Scientist: The target is an HTH-type transcriptional regulator from Eubacteriales, possibly just one domain of it: MNNLKELRTERNLKQKDVALKVGITTSYYGMIESGTRVPSLAIAIKLSKCFGVSIEKIFLNTNTTRCCLKERS

The starting design is an 88-residue minibinder: SSMSEREAEEIIHEIAEYLLRLQKEVEEDREVVRRRVLRRIARRRGYASARAAWRALSRRVRRLMRRLIDHFIREVRAAKAARRRAAS

Folding the sequences together gives this model.
């Protein structure tokens, strides 16, 4: 479900390695990866570039998820 | 519309990059931000107007633009609220 973990592990990177690449703490990256926090726009862009994926994948796959923030009609 | 997946991805990234630069201006009116984004797209992609740019965007890009702008507005509002608390 959390696509960031899959993207990282596919590349044999530790959370520390990704955090270093995007210029944030390992703790903050871990919260983004677990979905506890939504990345800022700046961090989302950096993650998109780091993993070579659409920003959509970064934005949509955080666990601040559609099921917790759904706006039903 | 003949917008390719590559063109769509390029436009999406350009929107995100532009929104990041707009954060310095602290604009939170959704329609003002939307119009600025569309004008930026029009200038970079050679469309005649913001309206022409909007019509040229695929349904997917339009949806993602709305979501990126919503995220941007939330960030601006949160930053303003934090600054207001620190100033009181």

Where do they meet?

Colleague: The binder uses helices 1 and 4. On helix 1, A16 and L20 rest against the target's I45, with L20 also reaching A42, while E9 hydrogen-bonds to S54 and E17 forms a salt bridge with K49. From helix 4, R60 and L64 meet the target's E56, R67 lies against L60, and H71 and E75 cover the stretch from V38 to L41. All structures and outcomes here are computed by a prediction model, not measured in an assay.

Scientist: What happens with E to A at position 17 and L to F at position 20 of the binder?

Colleague: Predicted affinity is far lower. Alanine cannot keep the salt bridge to the target's K49, and phenylalanine may crowd A42 and I45. No reliable pose emerges, so either could be responsible.

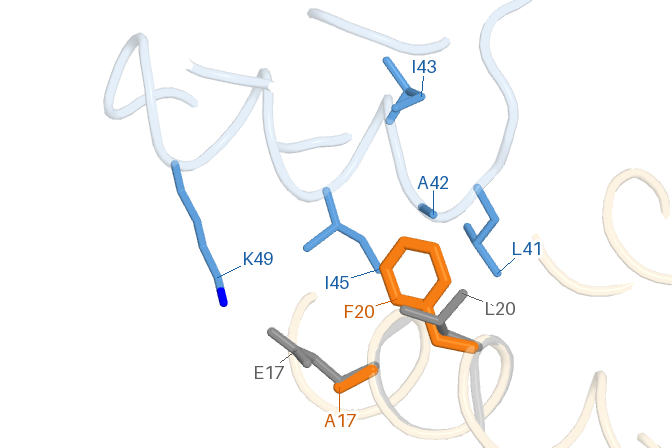
E to A at position 17 and L to F at position 20, overlaid on the earlier pose near A42, I45 and K49, with old side chains gray, new ones orange and target residues blue. Throughout, dashed lines are the polar contacts of just the one model drawn; the discussion ignores those that don't recur across predictions.

Scientist: And L to K at position 64?

Colleague: That is predicted to be severely damaging. Leucine rests against the target's E56, which might seem a natural partner for lysine, yet the complex cannot be modelled with confidence. The contacts leave this unexplained.

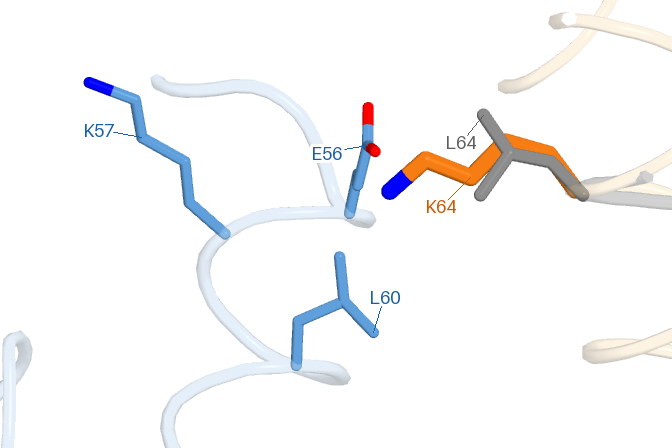
L to K at position 64, overlaid on the earlier pose near E56, K57 and L60.

Scientist: How about L to V at position 64 with E to Q at position 75?

Colleague: The pair is predicted to be tolerated. Valine keeps the contact with the target's E56 and adds L60, while glutamine stays against S40 but loses L41 and its backbone hydrogen bond. Gains and losses may cancel, and the starting design remains the best design so far.

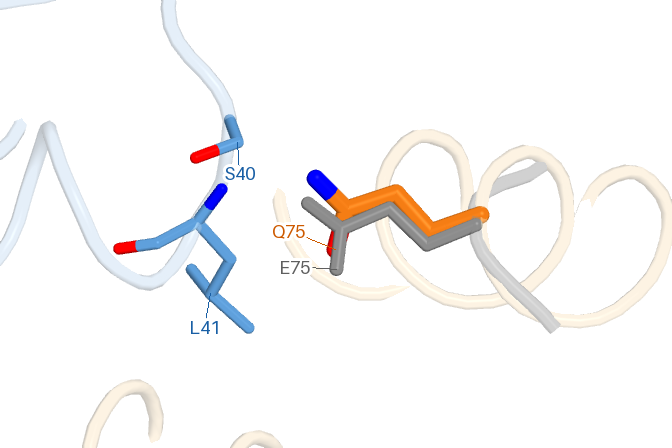
E to Q at position 75 near S40 and L41, with the old binder overlaid on the new pose.

Scientist: What about I to Y at position 12 and E to V at position 75?

Colleague: Predicted affinity drops sharply. I12 only grazes the target's I55, and tyrosine needs more room. Valine has no polar group to replace E75's hydrogen bond to L41. Without a dependable pose, both explanations are guesses.

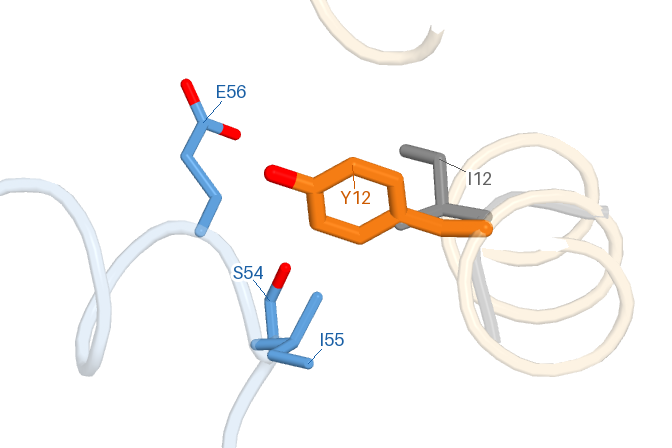
I to Y at position 12, overlaid on the earlier pose near S54, I55 and E56.

Scientist: Suppose we take E to F at position 17 and L to R at position 64?

Colleague: Together they are predicted to be very damaging, and the binder's placement is uncertain. Phenylalanine gives up the salt bridge with the target's K49, and arginine brings a charge where leucine meets E56. Their effects cannot be separated.

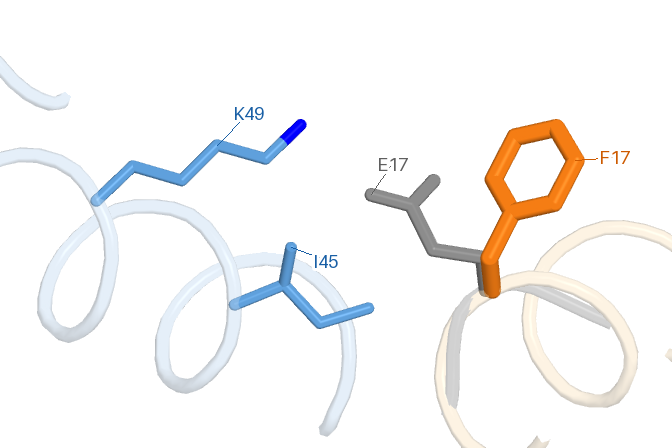
E to F at position 17, overlaid on the earlier pose near I45 and K49.

Scientist: What does L to A at position 19 do?

Colleague: It gives much lower predicted affinity, with no trustworthy pose. L19 only brushes the target's L41, which hardly explains the drop. Perhaps the leucine also supports the binder's own fold.

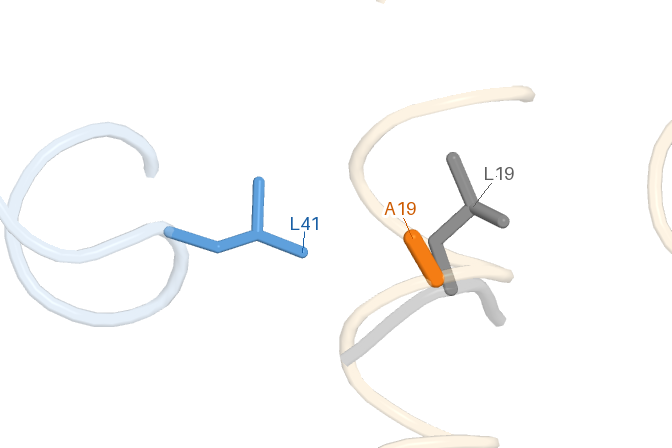
L to A at position 19, near L41.

Scientist: And A to F at position 16?

Colleague: This is predicted to be damaging. The alanine methyl sits against the target's I45, where an aromatic ring may not fit, though the new pose is too uncertain to show a clash.

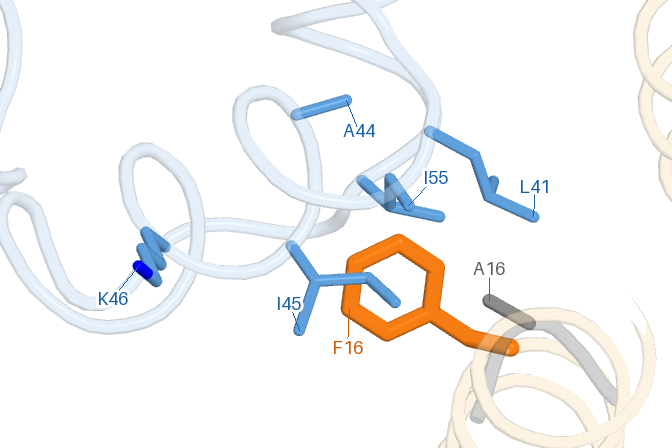
A to F at position 16, overlaid on the earlier pose near L41, A44 and I45.

Scientist: How does H to W at position 13 fare?

Colleague: Predicted affinity is essentially unchanged. Histidine lightly touches the target's S48, V53 and I55, whereas tryptophan lies against I45, S48 and K49. There seems to be room here, but filling it brings no clear benefit, and the substitution is not kept.

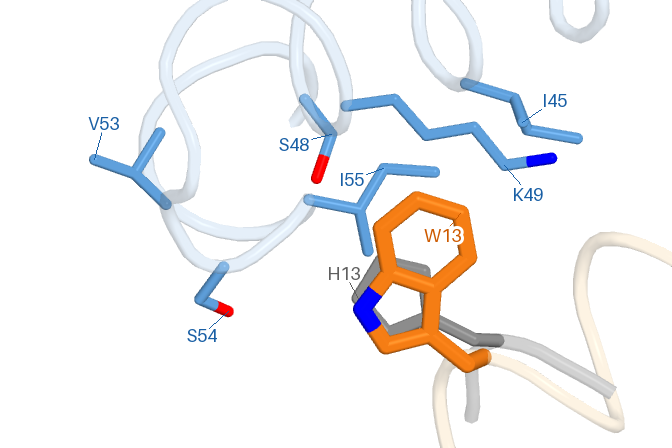
H to W at position 13, near I45, S48 and K49.

Scientist: What about L to K at position 20?

Colleague: Predicted affinity is lower, and no convincing pose forms. Leucine covers the target's nonpolar A42 and I45, probably a poor setting for a charged amine that prefers water.

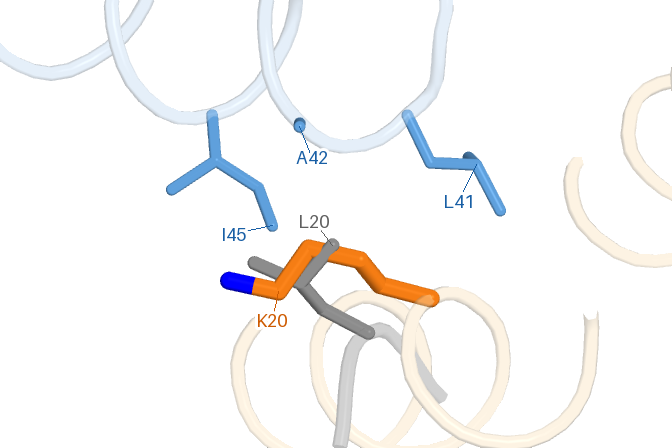
L to K at position 20, near L41, A42 and I45.

Scientist: And R to Q at position 67?

Colleague: That is predicted to be tolerated. Glutamine leans on the target's L60 as arginine does, suggesting that this contact needs no positive charge. The binder's E9 also loses its close approach to the like-charged E56, without evident gain. The starting design stays.

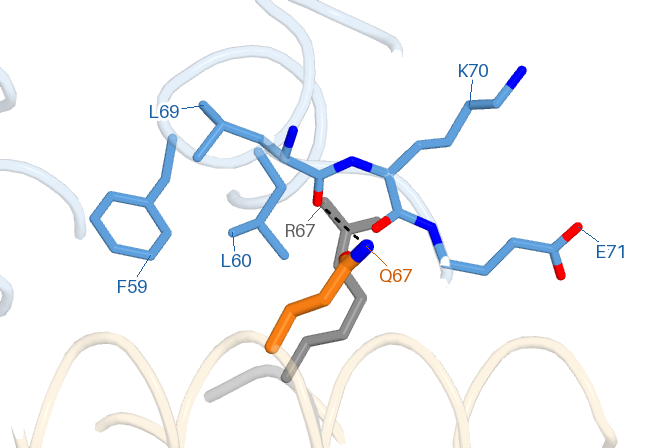
R to Q at position 67, near F59 and L60.

Scientist: What comes of I to T at position 12 with E to R at position 17?

Colleague: The combination is predicted to be damaging. Threonine offers less nonpolar surface near the target's I55, and arginine would face K49 with the same charge. Repulsion is plausible, but the pose is unresolved and neither substitution is isolated.

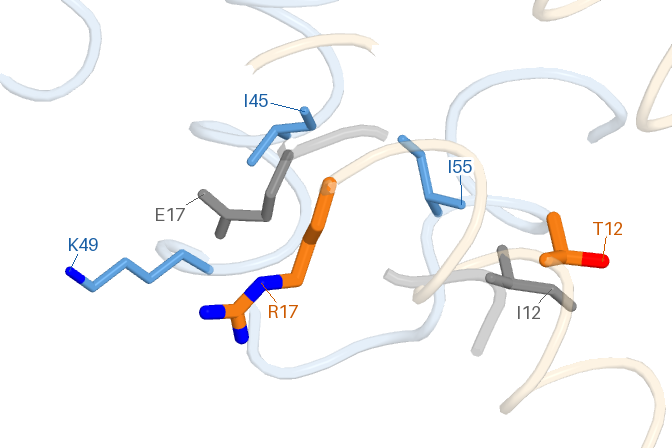
I to T at position 12 and E to R at position 17, near I45, K49 and I55.

Scientist: How about H to D at position 13 and A to M at position 16?

Colleague: Predicted affinity falls a long way, with no credible pose. Aspartate puts a charge near the target's S48, V53 and I55, and methionine adds bulk against I45. Crowding would fit the phenylalanine result at position 16, but either substitution could contribute.

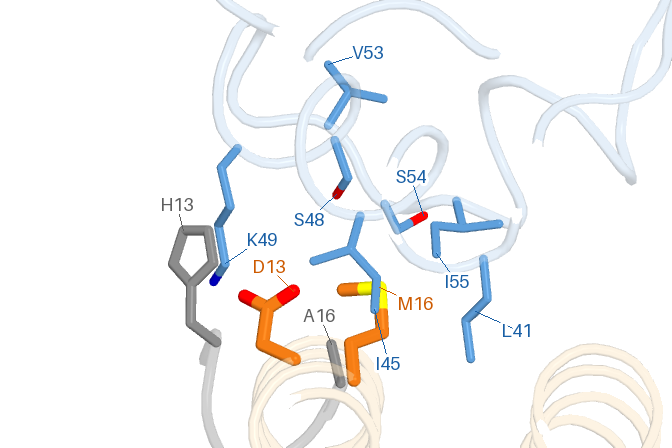
H to D at position 13 and A to M at position 16, near I45, S48 and I55.

Scientist: And H to Q at position 13 with R to F at position 67?

Colleague: These are predicted to be strongly advantageous, and both carry forward in the best design so far. Position 67 trades the target's L60 for F59, pairing two aromatic side chains. Glutamine, like histidine, makes only light contacts, now with I45, S48, S54 and I55. The binder's E9 loses both its hydrogen bond to S54 and its proximity to E56. The aromatic contact may help, but neither substitution can take sole credit.

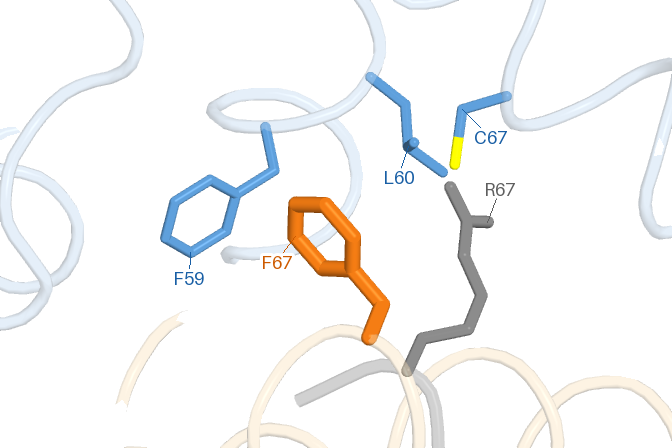
R to F at position 67, near F59 and L60.

Scientist: On that background, what does L to K at position 64 do?

Colleague: Predicted affinity is far higher, making this the best design so far. Where leucine simply rests on the target's E56, lysine forms a salt bridge with it, hydrogen-bonds to the L60 backbone and lies along L60 and T65.

The pose shifts too. The binder's E9 regains its bond to S54 and meets K57, I12 reaches E56, and Q13 hydrogen-bonds to S48 and the I55 backbone. A16 leaves I45, L68 leaves F59, and F67 moves from F59 to T65 and K70. Since the same lysine is predicted to be severely damaging in the starting design, its benefit apparently depends on Q13, F67 or both.

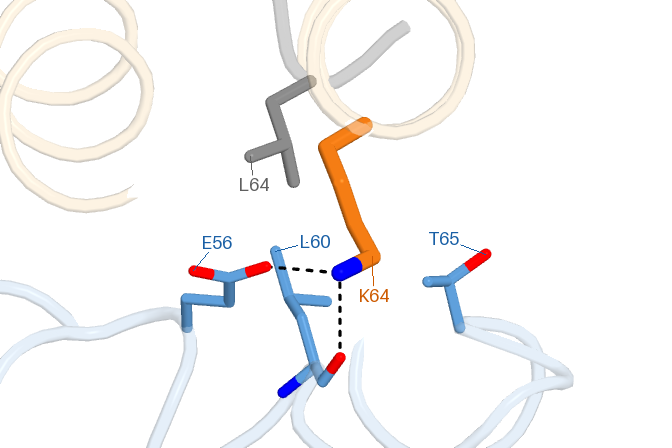
L to K at position 64, near E56, L60 and T65.

Scientist: What about L to I at position 19 and F to S at position 67?

Colleague: They are predicted to be highly damaging, leaving the pose in doubt. Serine is too small to replace the ring against the target's T65 and K70, while isoleucine changes the shape of a residue that skims L41. Either might matter.

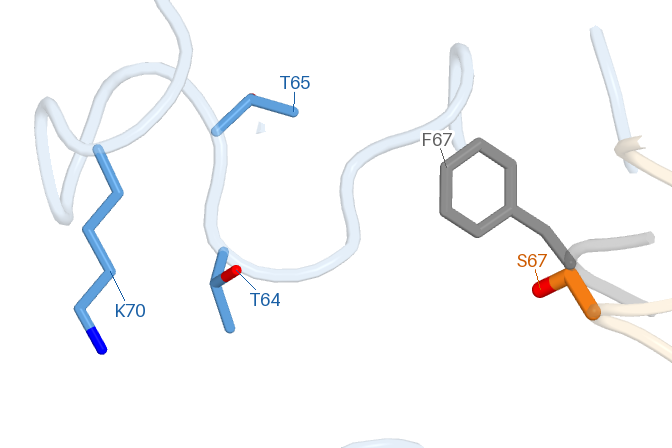
F to S at position 67, near T64, T65 and K70.

Scientist: And L to M at position 19 with F to W at position 72?

Colleague: Predicted affinity is much lower. Methionine grazes the target's L41 as leucine does, and tryptophan makes fuller contact with L41 than phenylalanine, but the binder's F67 loses T65. These modest changes do not readily account for so large a drop.

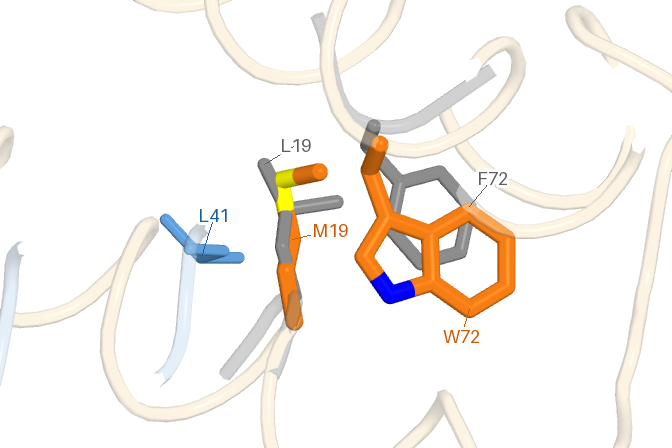
L to M at position 19 and F to W at position 72, near L41.

Scientist: How do Q to H at position 13 and F to Y at position 67 fare?

Colleague: That design has far lower predicted affinity. Histidine loses glutamine's hydrogen bonds to the target's S48 and I55, and tyrosine keeps T65 but loses K70. The binder's H71 also gives up its bond to the L69 backbone. Both helices seem to loosen their hold, so the blame cannot be assigned to one.

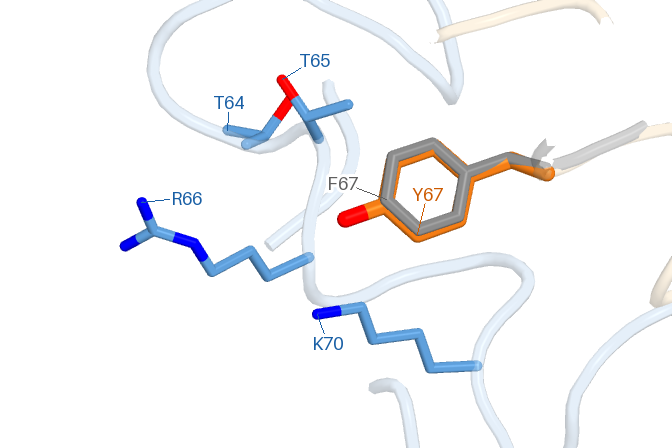
F to Y at position 67, near T65, R66 and K70.

Scientist: What about Q to D at position 13 alone?

Colleague: It is predicted to be damaging. Aspartate keeps the target's S54 and the hydrogen bond to the I55 backbone, but loses the bond to S48, perhaps because it is shorter and lacks the amide. The binder's E9 also loses its bond to S54 and approaches the negative E56, although A16 regains I45.

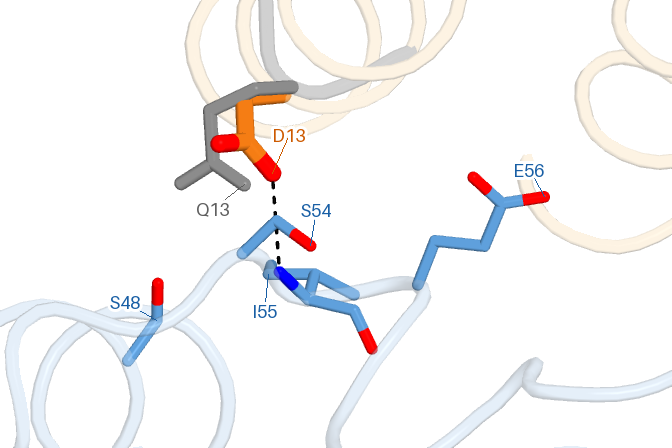
Q to D at position 13, near S48, S54 and I55.

Scientist: And K to L at position 64 with H to R at position 71?

Colleague: Predicted affinity is greatly reduced. Leucine touches the target's E56 and L69 but cannot make lysine's salt bridge or hydrogen bond. Arginine lies against V38 and F59, losing histidine's bonds to the P39 and L69 backbones. The pose shifts, pulling the binder's E9 and Q13 off S54. New contacts from A16 and F67 apparently cannot offset the combined polar losses.

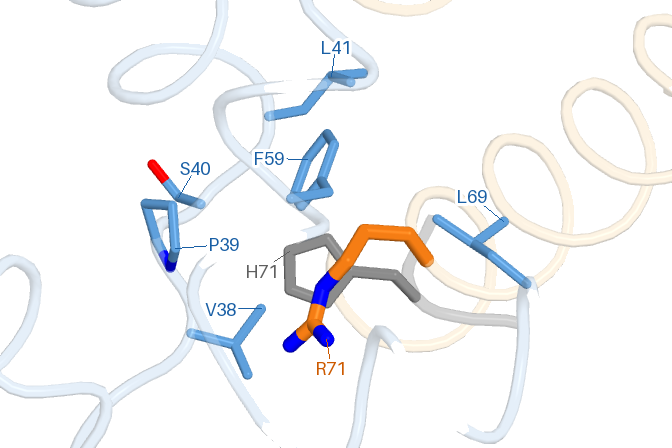
H to R at position 71, near V38, P39, F59 and L69.

Scientist: Which design is best overall?

Colleague: The one with H to Q at position 13, L to K at position 64 and R to F at position 67. It has a confidently modelled interface and far higher predicted affinity than the start: SSMSEREAEEIIQEIAEYLLRLQKEVEEDREVVRRRVLRRIARRRGYASARAAWRALSRRVRRKMRFLIDHFIREVRAAKAARRRAAS

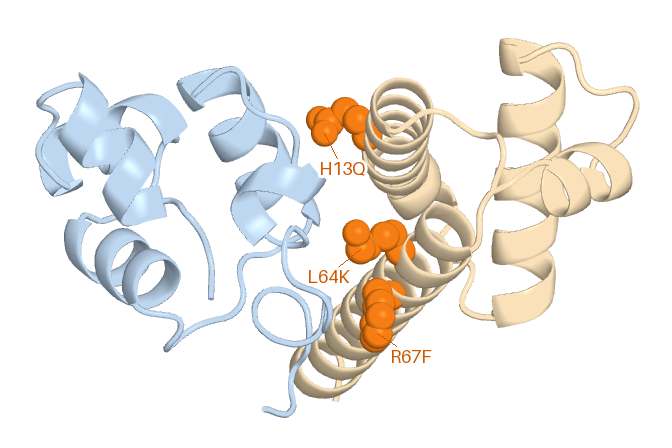
The final complex, with the target pale blue, the binder pale orange and side chains that differ from the start as orange spheres.

Scientist: So what does this target want from a binder?

Colleague: The predictions favor polar anchors alongside well-fitted nonpolar contacts. On helix 1, that means glutamine at 13 bonding to the target's S48 and I55, glutamate at 9 for S54, and leucine at 20 over A42 and I45.

On helix 4, they favor R60 and K64 pairing with the target's E56, though the lysine helps only in the design that already carries Q13 and F67. Phenylalanine at 67 lies against T65 and K70, and leucine at 68 against L60. H71 and E75 hydrogen-bond to the target's backbone, although glutamine at 75 is tolerated in one pairing.

They disfavor bulk at 16, lysine at 20, aspartate at 13 and shrinking L19 to alanine. Replacing I12 or E17 also looks risky, but that evidence comes only from paired substitutions.